# Mutating a nanobody against a Klebsiella oxidoreductase

The target is an SDR family NAD(P)-dependent oxidoreductase from Klebsiella pneumoniae.

Target sequence: MARVVVITGGGTGIGAACARLMRAAGDRVFITGRREAPLQAVANETGATALVGDAADGEVWRQRLLPAILDQTGGGEVPLFRPGGVGDRPPPPHH

Starting nanobody, numbered sequentially along the chain: EVQLVESGGGLVQPGGSLRLSCAASGFTDDYYTMAWFRQAPGKEREGVSGITSSGGSTYYADSVKGRFTISSDNAKNTVYLQMNSLRPEDTAVYYCARVNPLIVGPVYPENFKYWGKGTLVTVSS

The two are predicted to dock like this:
């Protein structure tokens, strides 16, 4: 059963908080963002896998980030969460 | 055909130094992460150090910080691990690994796709 979550901007306050919660729940969490240092800090804290790249760039997403995630997870569902959007909330955990 | 080949392992006394090399061939991607892992008998494979191809970000496990240094020569497609102040608990088979995304922070075996055969490091009197 796939328990994969991708958090864009996961080096930021809301994204980092989401990563903590989902990792504590046992989810396999990928965080993405442009800035390495904030991503590394969150990965060190939570055990999330930090991939450098801007997921809002469609070419970066399709060509570098998504294929790498699918290759590591063996395919399947890859819920994408964009924290900090109006009305956004983290996806529910899978059981 | 892609390949990773480790070298530089051997027997060394406590306090000694070794330099491991990992030569990569056949890879064409510009955005990748190289890492060193190690596995002692009866233990799980653990991440030692990692380095990204772009930006040169490095990661070290707490157990090796200040003693080990990872570096790369991208023109030669080679990554090095300088191991100083070696201890008996550093005894393990050391593996080079590679994966295409730029991973920063801790390295985990399940995130790496390509693996070398390993090189044995023994730290003993």
């Amino acid at each position: 059963m796939a328990r994969v979550v991708v958090i864009t901007g996961g080096g930021t306050g809301i994204g980092a908080a989401c990563a903590r919660l989902m990792r504590a729940a046992g989810d396999r969490v990928f965080i993405t963002g442009r800035r390495e240092a904030p991503l590394q800090a969150v990965a060190n804290e939570t055990g999330a896998t930090a991939l450098v790249g801007d997921a809002a760039d469609g070419e970066v997403w399709r060509q570098r980030l998504l294929p790498a995630i699918l290759d590591q997870t063996g395919g399947g569902e890859v819920p994408l969460f964009r924290p900090g959007g109006v009305g956004d909330r983290p996806p529910p955990p899978h059981h | 055909e892609v390949q990773l080949v480790e070298s530089g392992g051997g027997l060394v006394q406590p306090g000694g130094s070794l330099r491991l090399s990992c030569a990569a061939s056949g890879f064409t991607d510009d955005y990748y992460t190289m890492a060193w892992f190690r596995q002692a008998p009866g233990k799980e494979r653990e991440g030692v150090s990692g380095i990204t191809s772009s930006g040169g970000s490095t990661y070290y496990a707490d157990s090796v910080k200040g003693r080990f240094t990872i570096s790369s020569d991208n023109a030669k497609n080679t990554v090095y691990l300088q191991m100083n102040s070696l201890r008996p608990e550093d005894t393990a088979v050391y593996y080079c690994a590679r994966v295409n995304p730029l991973i920063v922070g801790p390295v985990y075996p399940e995130n790496f796709k390509y693996w070398g055969k390993g090189t044995l490091v023994t730290v003993s009197s």

Binding has not been measured; all structures and outcomes here are computed predictions.

## p.Tyr31Arg/p.Ile103Tyr

The binder's Tyr31, in CDR1, rests against target Arg64, while Ile103, in CDR3, lies on target Thr49 and Leu51.

Frankly, this mutant looks like a large step backward in predicted binding, so the starting design remains the baseline. No reliable complex emerges. Arginine may repel Arg64, or tyrosine may crowd the target's strand.

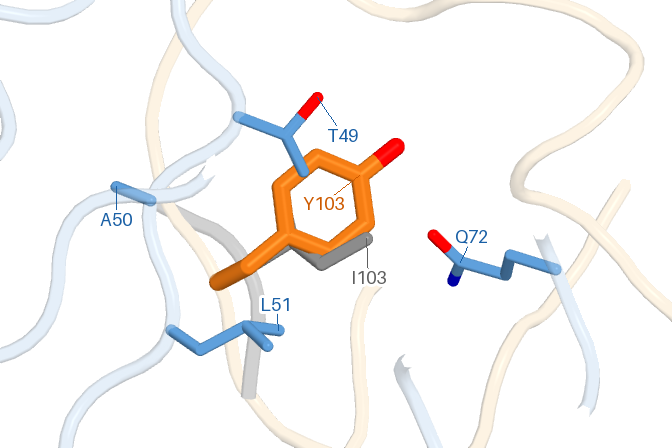
The p.Ile103Tyr site with target Thr49, Leu51 and Gln72, showing the old side chain in gray, the new in orange and the target in blue. The close-ups each come from a single predicted structure, whose polar contacts are dashed; the discussion ignores those that don't recur across predictions.

## p.Pro101Phe/p.Tyr108Arg

In CDR3, Pro101 contacts target Leu51 and Ala68, and Tyr108 grazes target Gly47.

This mutant is predicted to bind more tightly and becomes the baseline. Phe101 lies against Ala68 and target Asp71, while Arg108 hydrogen-bonds to the Gly47 backbone. Binder Ser54 gains a hydrogen bond to target Glu36, and binder Asn111 trades its bonds to target Arg28 and Thr49 for one to target Gln72. Either mutation could explain the gain.

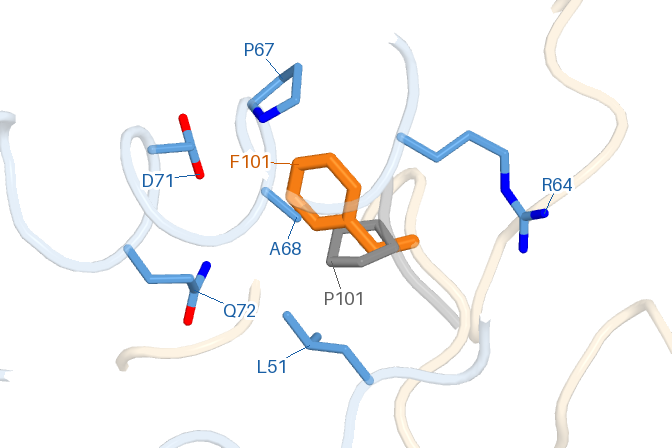
The p.Pro101Phe site with target Leu51, Ala68 and Asp71.

## p.Thr52Ser/p.Val99Thr/p.Ile103Phe/p.Asn111Asp

Binder Thr52, in CDR2, hydrogen-bonds to target Glu36. In CDR3, Val99 brushes target Gln72, Ile103 contacts target Leu51, and Asn111 hydrogen-bonds to Gln72.

Predicted binding moves sharply downward, and the baseline stands. The mutant has no dependable placement. An aromatic ring at 103 is again a suspect, as is aspartate's inability to donate a side-chain hydrogen bond.

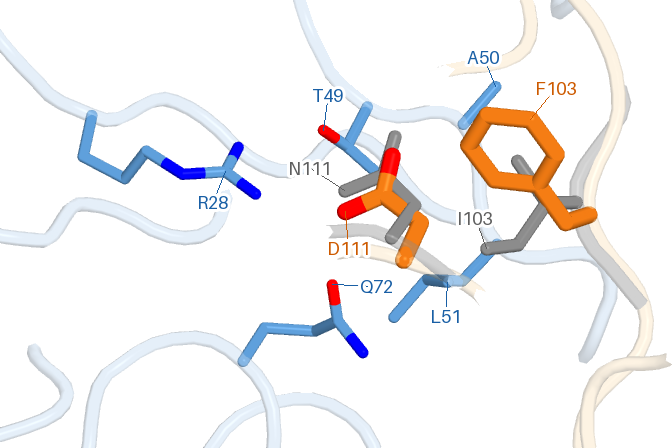
The p.Asn111Asp and p.Ile103Phe sites with target Arg28, Thr49, Leu51 and Gln72.

## p.Phe101Gly/p.Ile103Val/p.Arg108Pro

Within CDR3, Phe101 touches target Ala68 and Asp71, Ile103 touches target Leu51, and Arg108 bonds to target Gly47.

With these mutations applied, modelled binding is enhanced, giving a new baseline. Gly101 and Pro108 make only glancing contact, and Val103 sits on target Thr49. Binder Val99 now packs against target Gln72, and binder Asn100 against Ala68 and Asp71, although binder Leu102 and Val104 lose some packing. Smaller side chains may let neighbouring residues settle onto the target's helix.

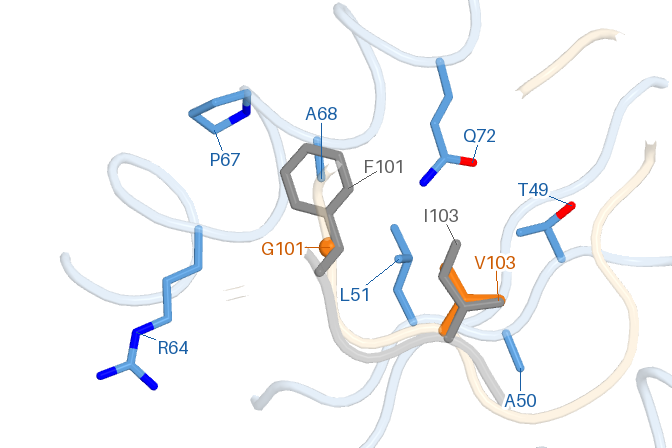
The p.Phe101Gly and p.Ile103Val sites with target Thr49, Leu51 and Ala68.

## p.Tyr31Leu/p.Thr58Ile/p.Pro106Ala

Binder Tyr31 meets target Arg64, Thr58 in CDR2 skims target Gln40, and Pro106 in CDR3 covers target Ala43 and Asn44.

The prediction looks like a major setback, and the mutant is dropped. Leu31 still meets Arg64, while the backbones of Ile58 and Ala106 bond to Gln40 and Asn44. However, binder Ser57 loses its hydrogen bond to target Glu36, and binder Asn100 its packing on target Ala68 and Asp71. These indirect losses may outweigh the gains.

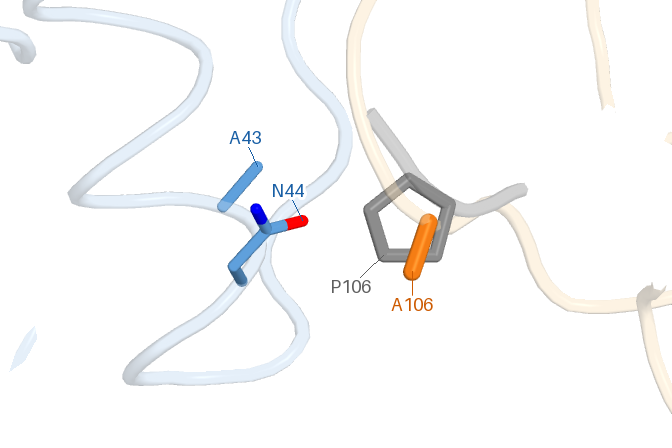
The p.Pro106Ala site with target Ala43 and Asn44.

## p.Val103Ile/p.Val104Leu/p.Gly105Gln/p.Val107Pro

In CDR3, Val103 contacts target Thr49. Val104 nestles among target Glu36, Gln40 and Val52, pairing backbones with target Ala50. Gly105 lightly touches target Gln40 and Asn44, and Val107 target Gln72.

Binding is predicted to be far looser than for the baseline, which stays. Leu104 adds packing on target Leu39 and Ala50, and Gln105 bonds to Asn44, but Ile103 and Pro107 only skim the surface. Binder Val99 and Asn100 lose contacts with target Asp71 and Gln72, suggesting that added bulk shifts the loop off that helix.

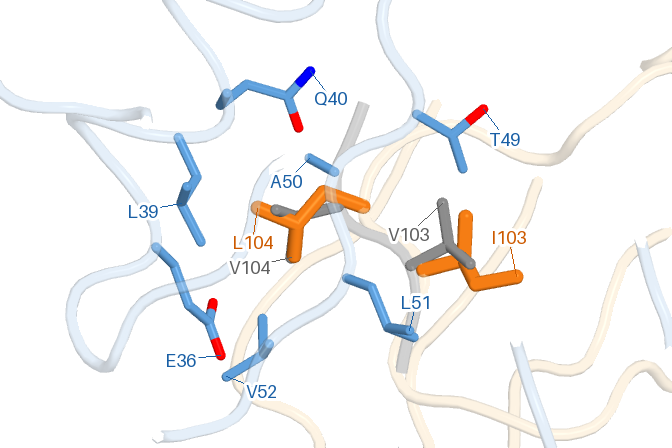
The p.Val104Leu and p.Val103Ile sites with target Leu39, Gln40, Leu51 and Val52.

## p.Ser57Ala/p.Asn100Arg/p.Gly105Tyr/p.Pro106Leu

Ser57, in CDR2, hydrogen-bonds to target Glu36. In CDR3, Asn100 contacts target Ala68 and Asp71, and its backbone bonds to target Gln72. Gly105 grazes target Gln40 and Asn44, while Pro106 covers target Ala43 and Asn44.

The predicted direction is upward, and this mutant becomes the baseline. Arg100 lies along target Pro67 and Ala68, forms a salt bridge with Asp71 and keeps the backbone bond. Tyr105 spreads over Gln40, Ala43 and Asn44, hydrogen-bonding to the last. Ala57 packs against Glu36, Leu106 makes no lasting contact, and binder Val103 shifts onto target Leu51. Charge pairing and broader helix coverage are plausible causes, though neither is isolated.

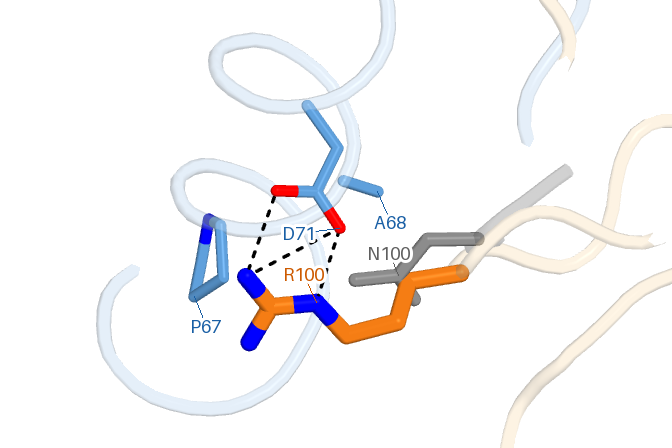
The p.Asn100Arg site with target Pro67, Ala68 and Asp71.

## p.Ala57Ser/p.Val99Thr/p.Arg100Asn/p.Tyr105Gly

Binder Ala57 touches target Glu36, and Val99 target Gln72. Arg100 pairs with target Asp71, and Tyr105 covers the helix around target Ala43.

With these mutations, expected binding is greatly reduced, so the baseline is kept. Ser57 regains its hydrogen bond, but Thr99 loses steady contact, Asn100 offers Asp71 a hydrogen bond in place of a salt bridge, and Gly105 scarcely reaches target Gln40. This supports the value of Arg100 and Tyr105, although the change at 99 confounds the comparison.

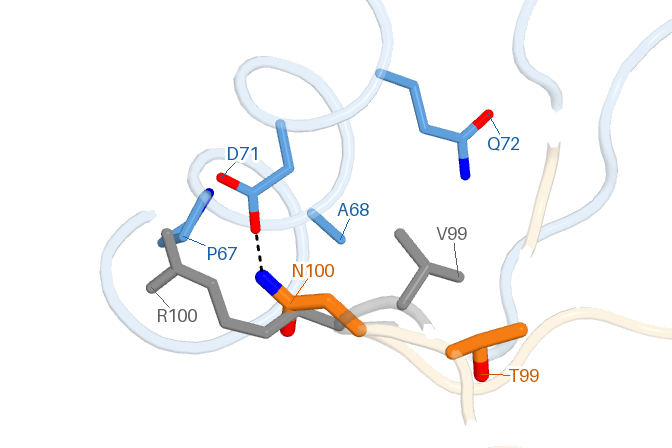
The p.Arg100Asn and p.Val99Thr sites with target Pro67, Ala68, Asp71 and Gln72.

## p.Tyr31Trp/p.Gly55Arg/p.Asn111Ile

Binder Tyr31 leans on target Arg64, and Gly55 in CDR2 has no stable contact. In this baseline, Asn111 hydrogen-bonds to target Arg28, Thr49 and Gln72.

This one looks like a big step back in the prediction and is discarded. No convincing complex forms. Isoleucine's side chain cannot hydrogen-bond, so breaking the polar network at 111 is a likely contributor.

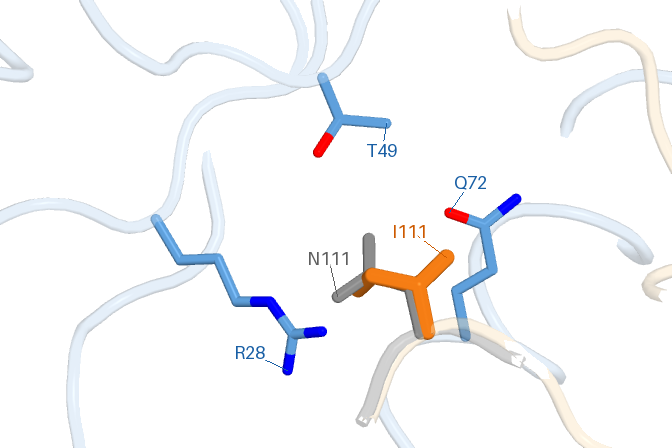
The p.Asn111Ile site, overlaid on the baseline pose, with target Arg28, Thr49 and Gln72.

## p.Ala57Arg/p.Val103Met/p.Glu110Tyr

Binder Ala57 contacts target Glu36, Val103 contacts target Leu51, and Glu110 in CDR3 brushes target Gln72.

The mutant is computed to bind much more loosely, leaving the baseline unchanged. Arg57 forms a salt bridge with Glu36, Met103 stays on Leu51, and Tyr110 bonds to the backbone of target Gly47. Yet binder Val104 loses its backbone pairing with target Ala50, and binder Thr58 and Tyr105 lose hydrogen bonds to target Gln40 and Asn44. The new contacts apparently cannot compensate.

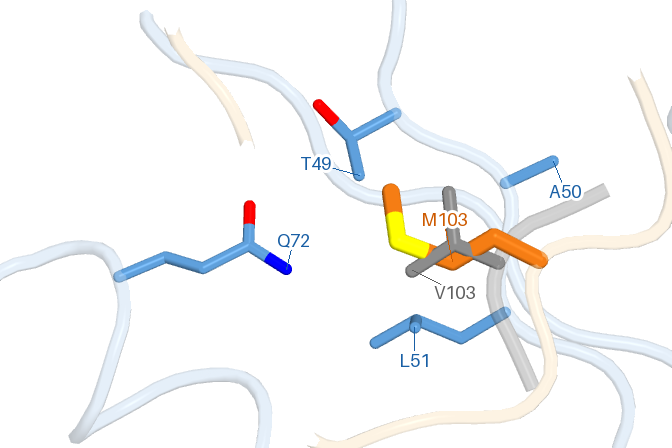
The p.Val103Met site with target Thr49, Ala50 and Leu51.

## p.Ala57Asp/p.Val103Leu/p.Lys113Glu

Binder Ala57 sits against target Glu36 and Val103 against target Leu51. Lys113, in CDR3, forms a salt bridge with target Asp71.

Predicted binding heads steeply down, and nothing is carried forward. The mutant's position is uncertain, but both new acidic residues would face target acids, making repulsion a reasonable explanation.

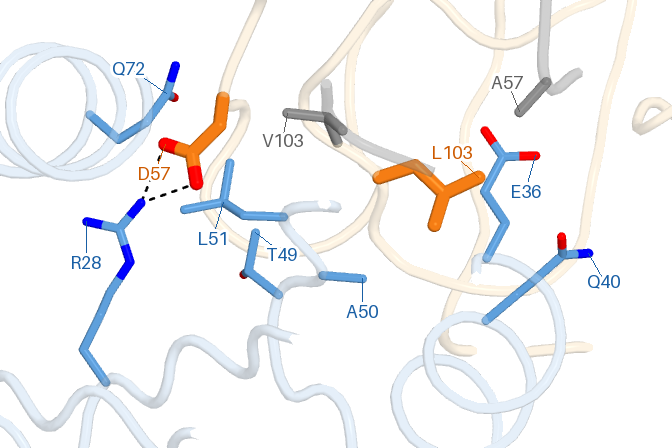
The p.Val103Leu and p.Ala57Asp sites with target Glu36, Gln40, Thr49 and Leu51.

## p.Ala57Val/p.Leu102Gln/p.Val103Tyr/p.Tyr105Trp

Binder Leu102, in CDR3, packs against target Val52 and pairs with its backbone. Ala57, Val103 and Tyr105 contact target Glu36, Leu51 and the Ala43 region, respectively.

With this set applied, modelled binding is much weaker, and the baseline holds. No trustworthy pose results. Glutamine puts a polar group on a hydrophobic contact, and the larger residues may crowd the interface.

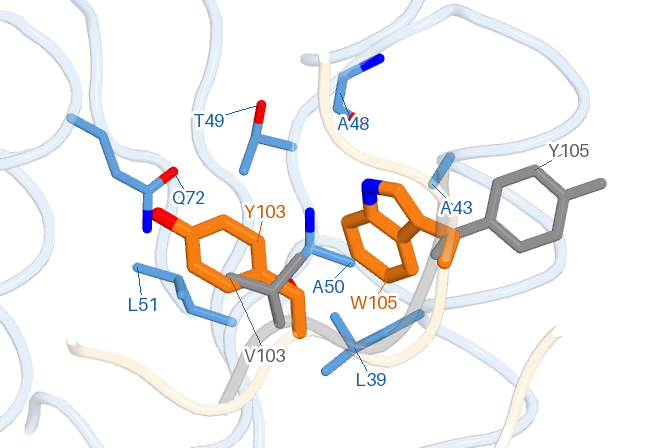
The p.Tyr105Trp and p.Val103Tyr sites, overlaid on the baseline pose, with target Ala43, Thr49 and Leu51.

## p.Tyr31Arg/p.Leu102Gly/p.Tyr105Trp/p.Asn111Lys

Binder Tyr31 touches target Arg64, Leu102 target Val52, and Tyr105 target Gln40, Ala43 and Asn44. Asn111 bonds to target Arg28, Thr49 and Gln72.

Plainly, the prediction looks far worse, and the mutant is set aside without a credible pose. Glycine removes hydrophobic packing, and both new positive charges would approach target arginines. Tryptophan's share cannot be separated.

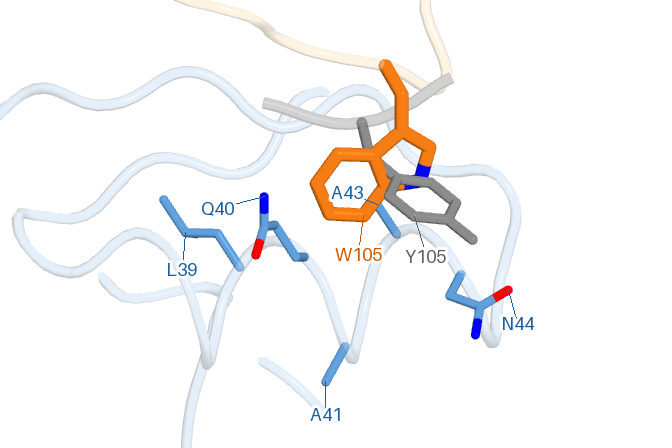
The p.Tyr105Trp site, overlaid on the baseline pose, with target Gln40, Ala43 and Asn44.

## p.Tyr31Val/p.Thr58Trp/p.Val99Ala/p.Tyr105Lys

Binder Tyr31 contacts target Arg64, the Thr58 backbone bonds to target Gln40, Val99 meets target Gln72, and Tyr105 lies over target Ala43 and Asn44.

Binding is expected to be much looser, so the baseline remains. The complex is too uncertain to read, though smaller side chains at 31 and 99 and a missing ring at 105 probably sacrifice packing.

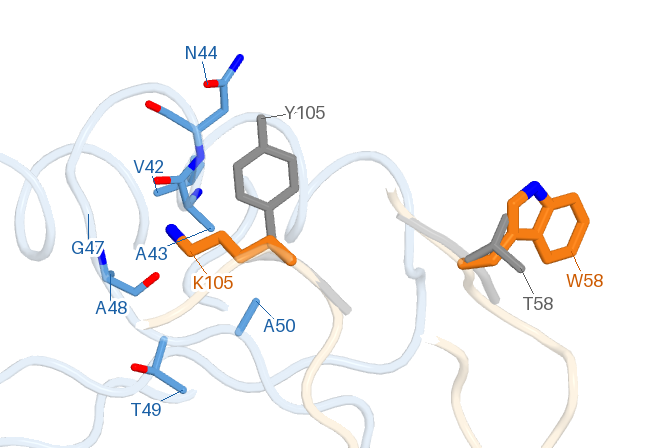
The p.Tyr105Lys and p.Thr58Trp mutations, overlaid on the baseline pose, with target Ala43, Asn44 and Thr49.

## p.Tyr31Arg/p.Gly55Leu/p.Tyr105Arg/p.Val107Ile

Binder Tyr31 rests on target Arg64, Gly55 has no steady partner, Tyr105 spans target Gln40, Ala43 and Asn44, and Val107 contacts target Thr49.

The predicted shift is strongly downward, and the baseline is retained. Arg31 sits close to the like-charged Arg64, although binder Asp30 gains a salt bridge there. Arg105 keeps Ala43 and the Asn44 bond but no longer packs on Gln40 or Asn44. Leu55 finds no partner, and Ile107 stays on Thr49. Repulsion and thinner helix coverage may both contribute.

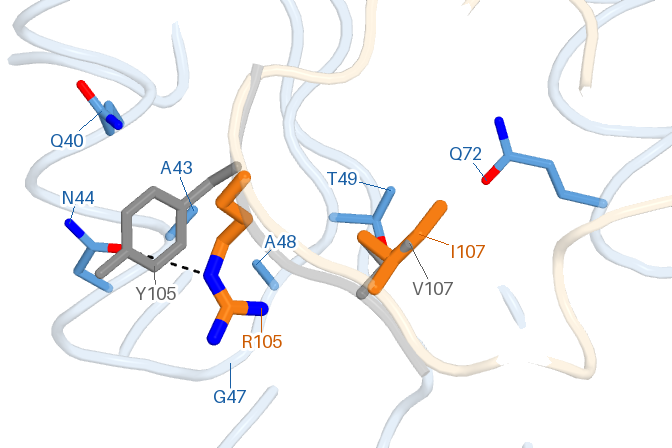
The p.Tyr105Arg and p.Val107Ile sites with target Gln40, Ala43, Asn44 and Thr49.

## p.Tyr31Arg/p.Gly101Val/p.Glu110Pro

Binder Tyr31 contacts target Arg64, Gly101 lightly touches target Leu51 and Ala68, and Glu110 grazes target Gln72.

With these changes, predicted binding falls steeply, and the mutant is not kept. It has no reliable pose. Arg31 may again repel Arg64, while valine and proline could restrict the loop's shape. Size alone is a doubtful explanation at 101, since an earlier baseline carried phenylalanine.

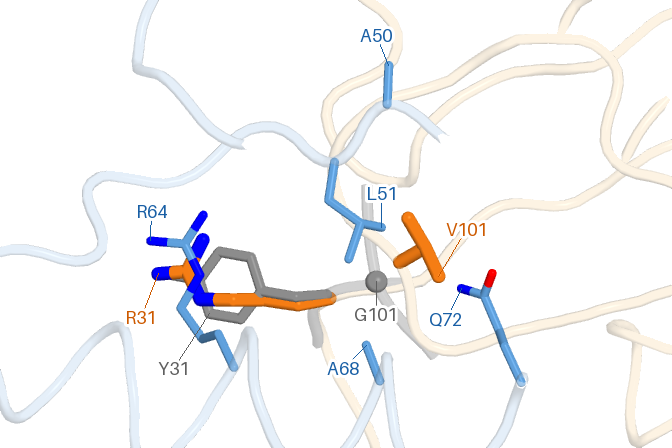
The p.Tyr31Arg and p.Gly101Val sites, overlaid on the baseline pose, with target Leu51, Arg64 and Ala68.

## What the predictions favor

The best design carries p.Ser57Ala/p.Asn100Arg/p.Pro101Gly/p.Ile103Val/p.Gly105Tyr/p.Pro106Leu/p.Tyr108Pro. Its interface is modelled with confidence, and it is predicted to bind far better than the start.

Final sequence: EVQLVESGGGLVQPGGSLRLSCAASGFTDDYYTMAWFRQAPGKEREGVSGITSSGGATYYADSVKGRFTISSDNAKNTVYLQMNSLRPEDTAVYYCARVRGLVVYLVPPENFKYWGKGTLVTVSS

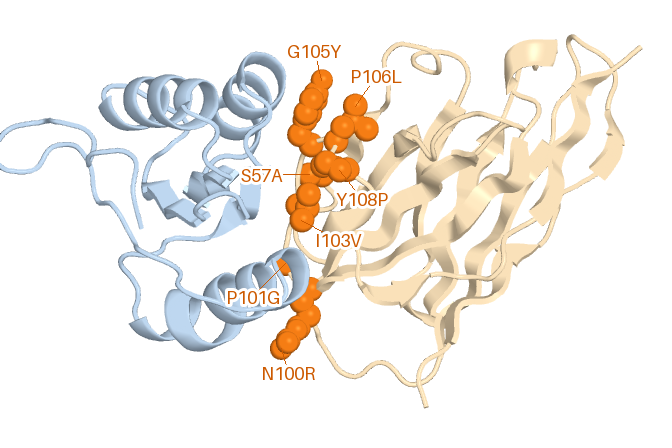
The whole final complex, with the target pale blue, the binder pale orange and side chains that differ from the start as orange spheres.

Every mutant combines mutations, so individual preferences remain inferences. The predictions favor a CDR3 whose backbone pairs with target Val52 and Ala50 through binder Leu102 and Val104, with compact, hydrophobic Val103 on target Leu51.

Around this core, they favor positive binder residues, Arg100 and Lys113, at target Asp71. Binder Tyr105 supplies a ring and a hydrogen bond to the helix bearing target Gln40, Ala43 and Asn44, and binder Asn111 offers a neutral amide to target Arg28, Thr49 and Gln72. Binder Tyr31, Ala57, Val99 and Val107 add uncharged packing, and the Thr58 backbone bonds to target Gln40.

The predictions argue against acidic residues facing target Glu36 or Asp71, positive ones facing target Arg28 or Arg64, aromatic rings at binder position 103, and new contacts gained at the expense of backbone pairing.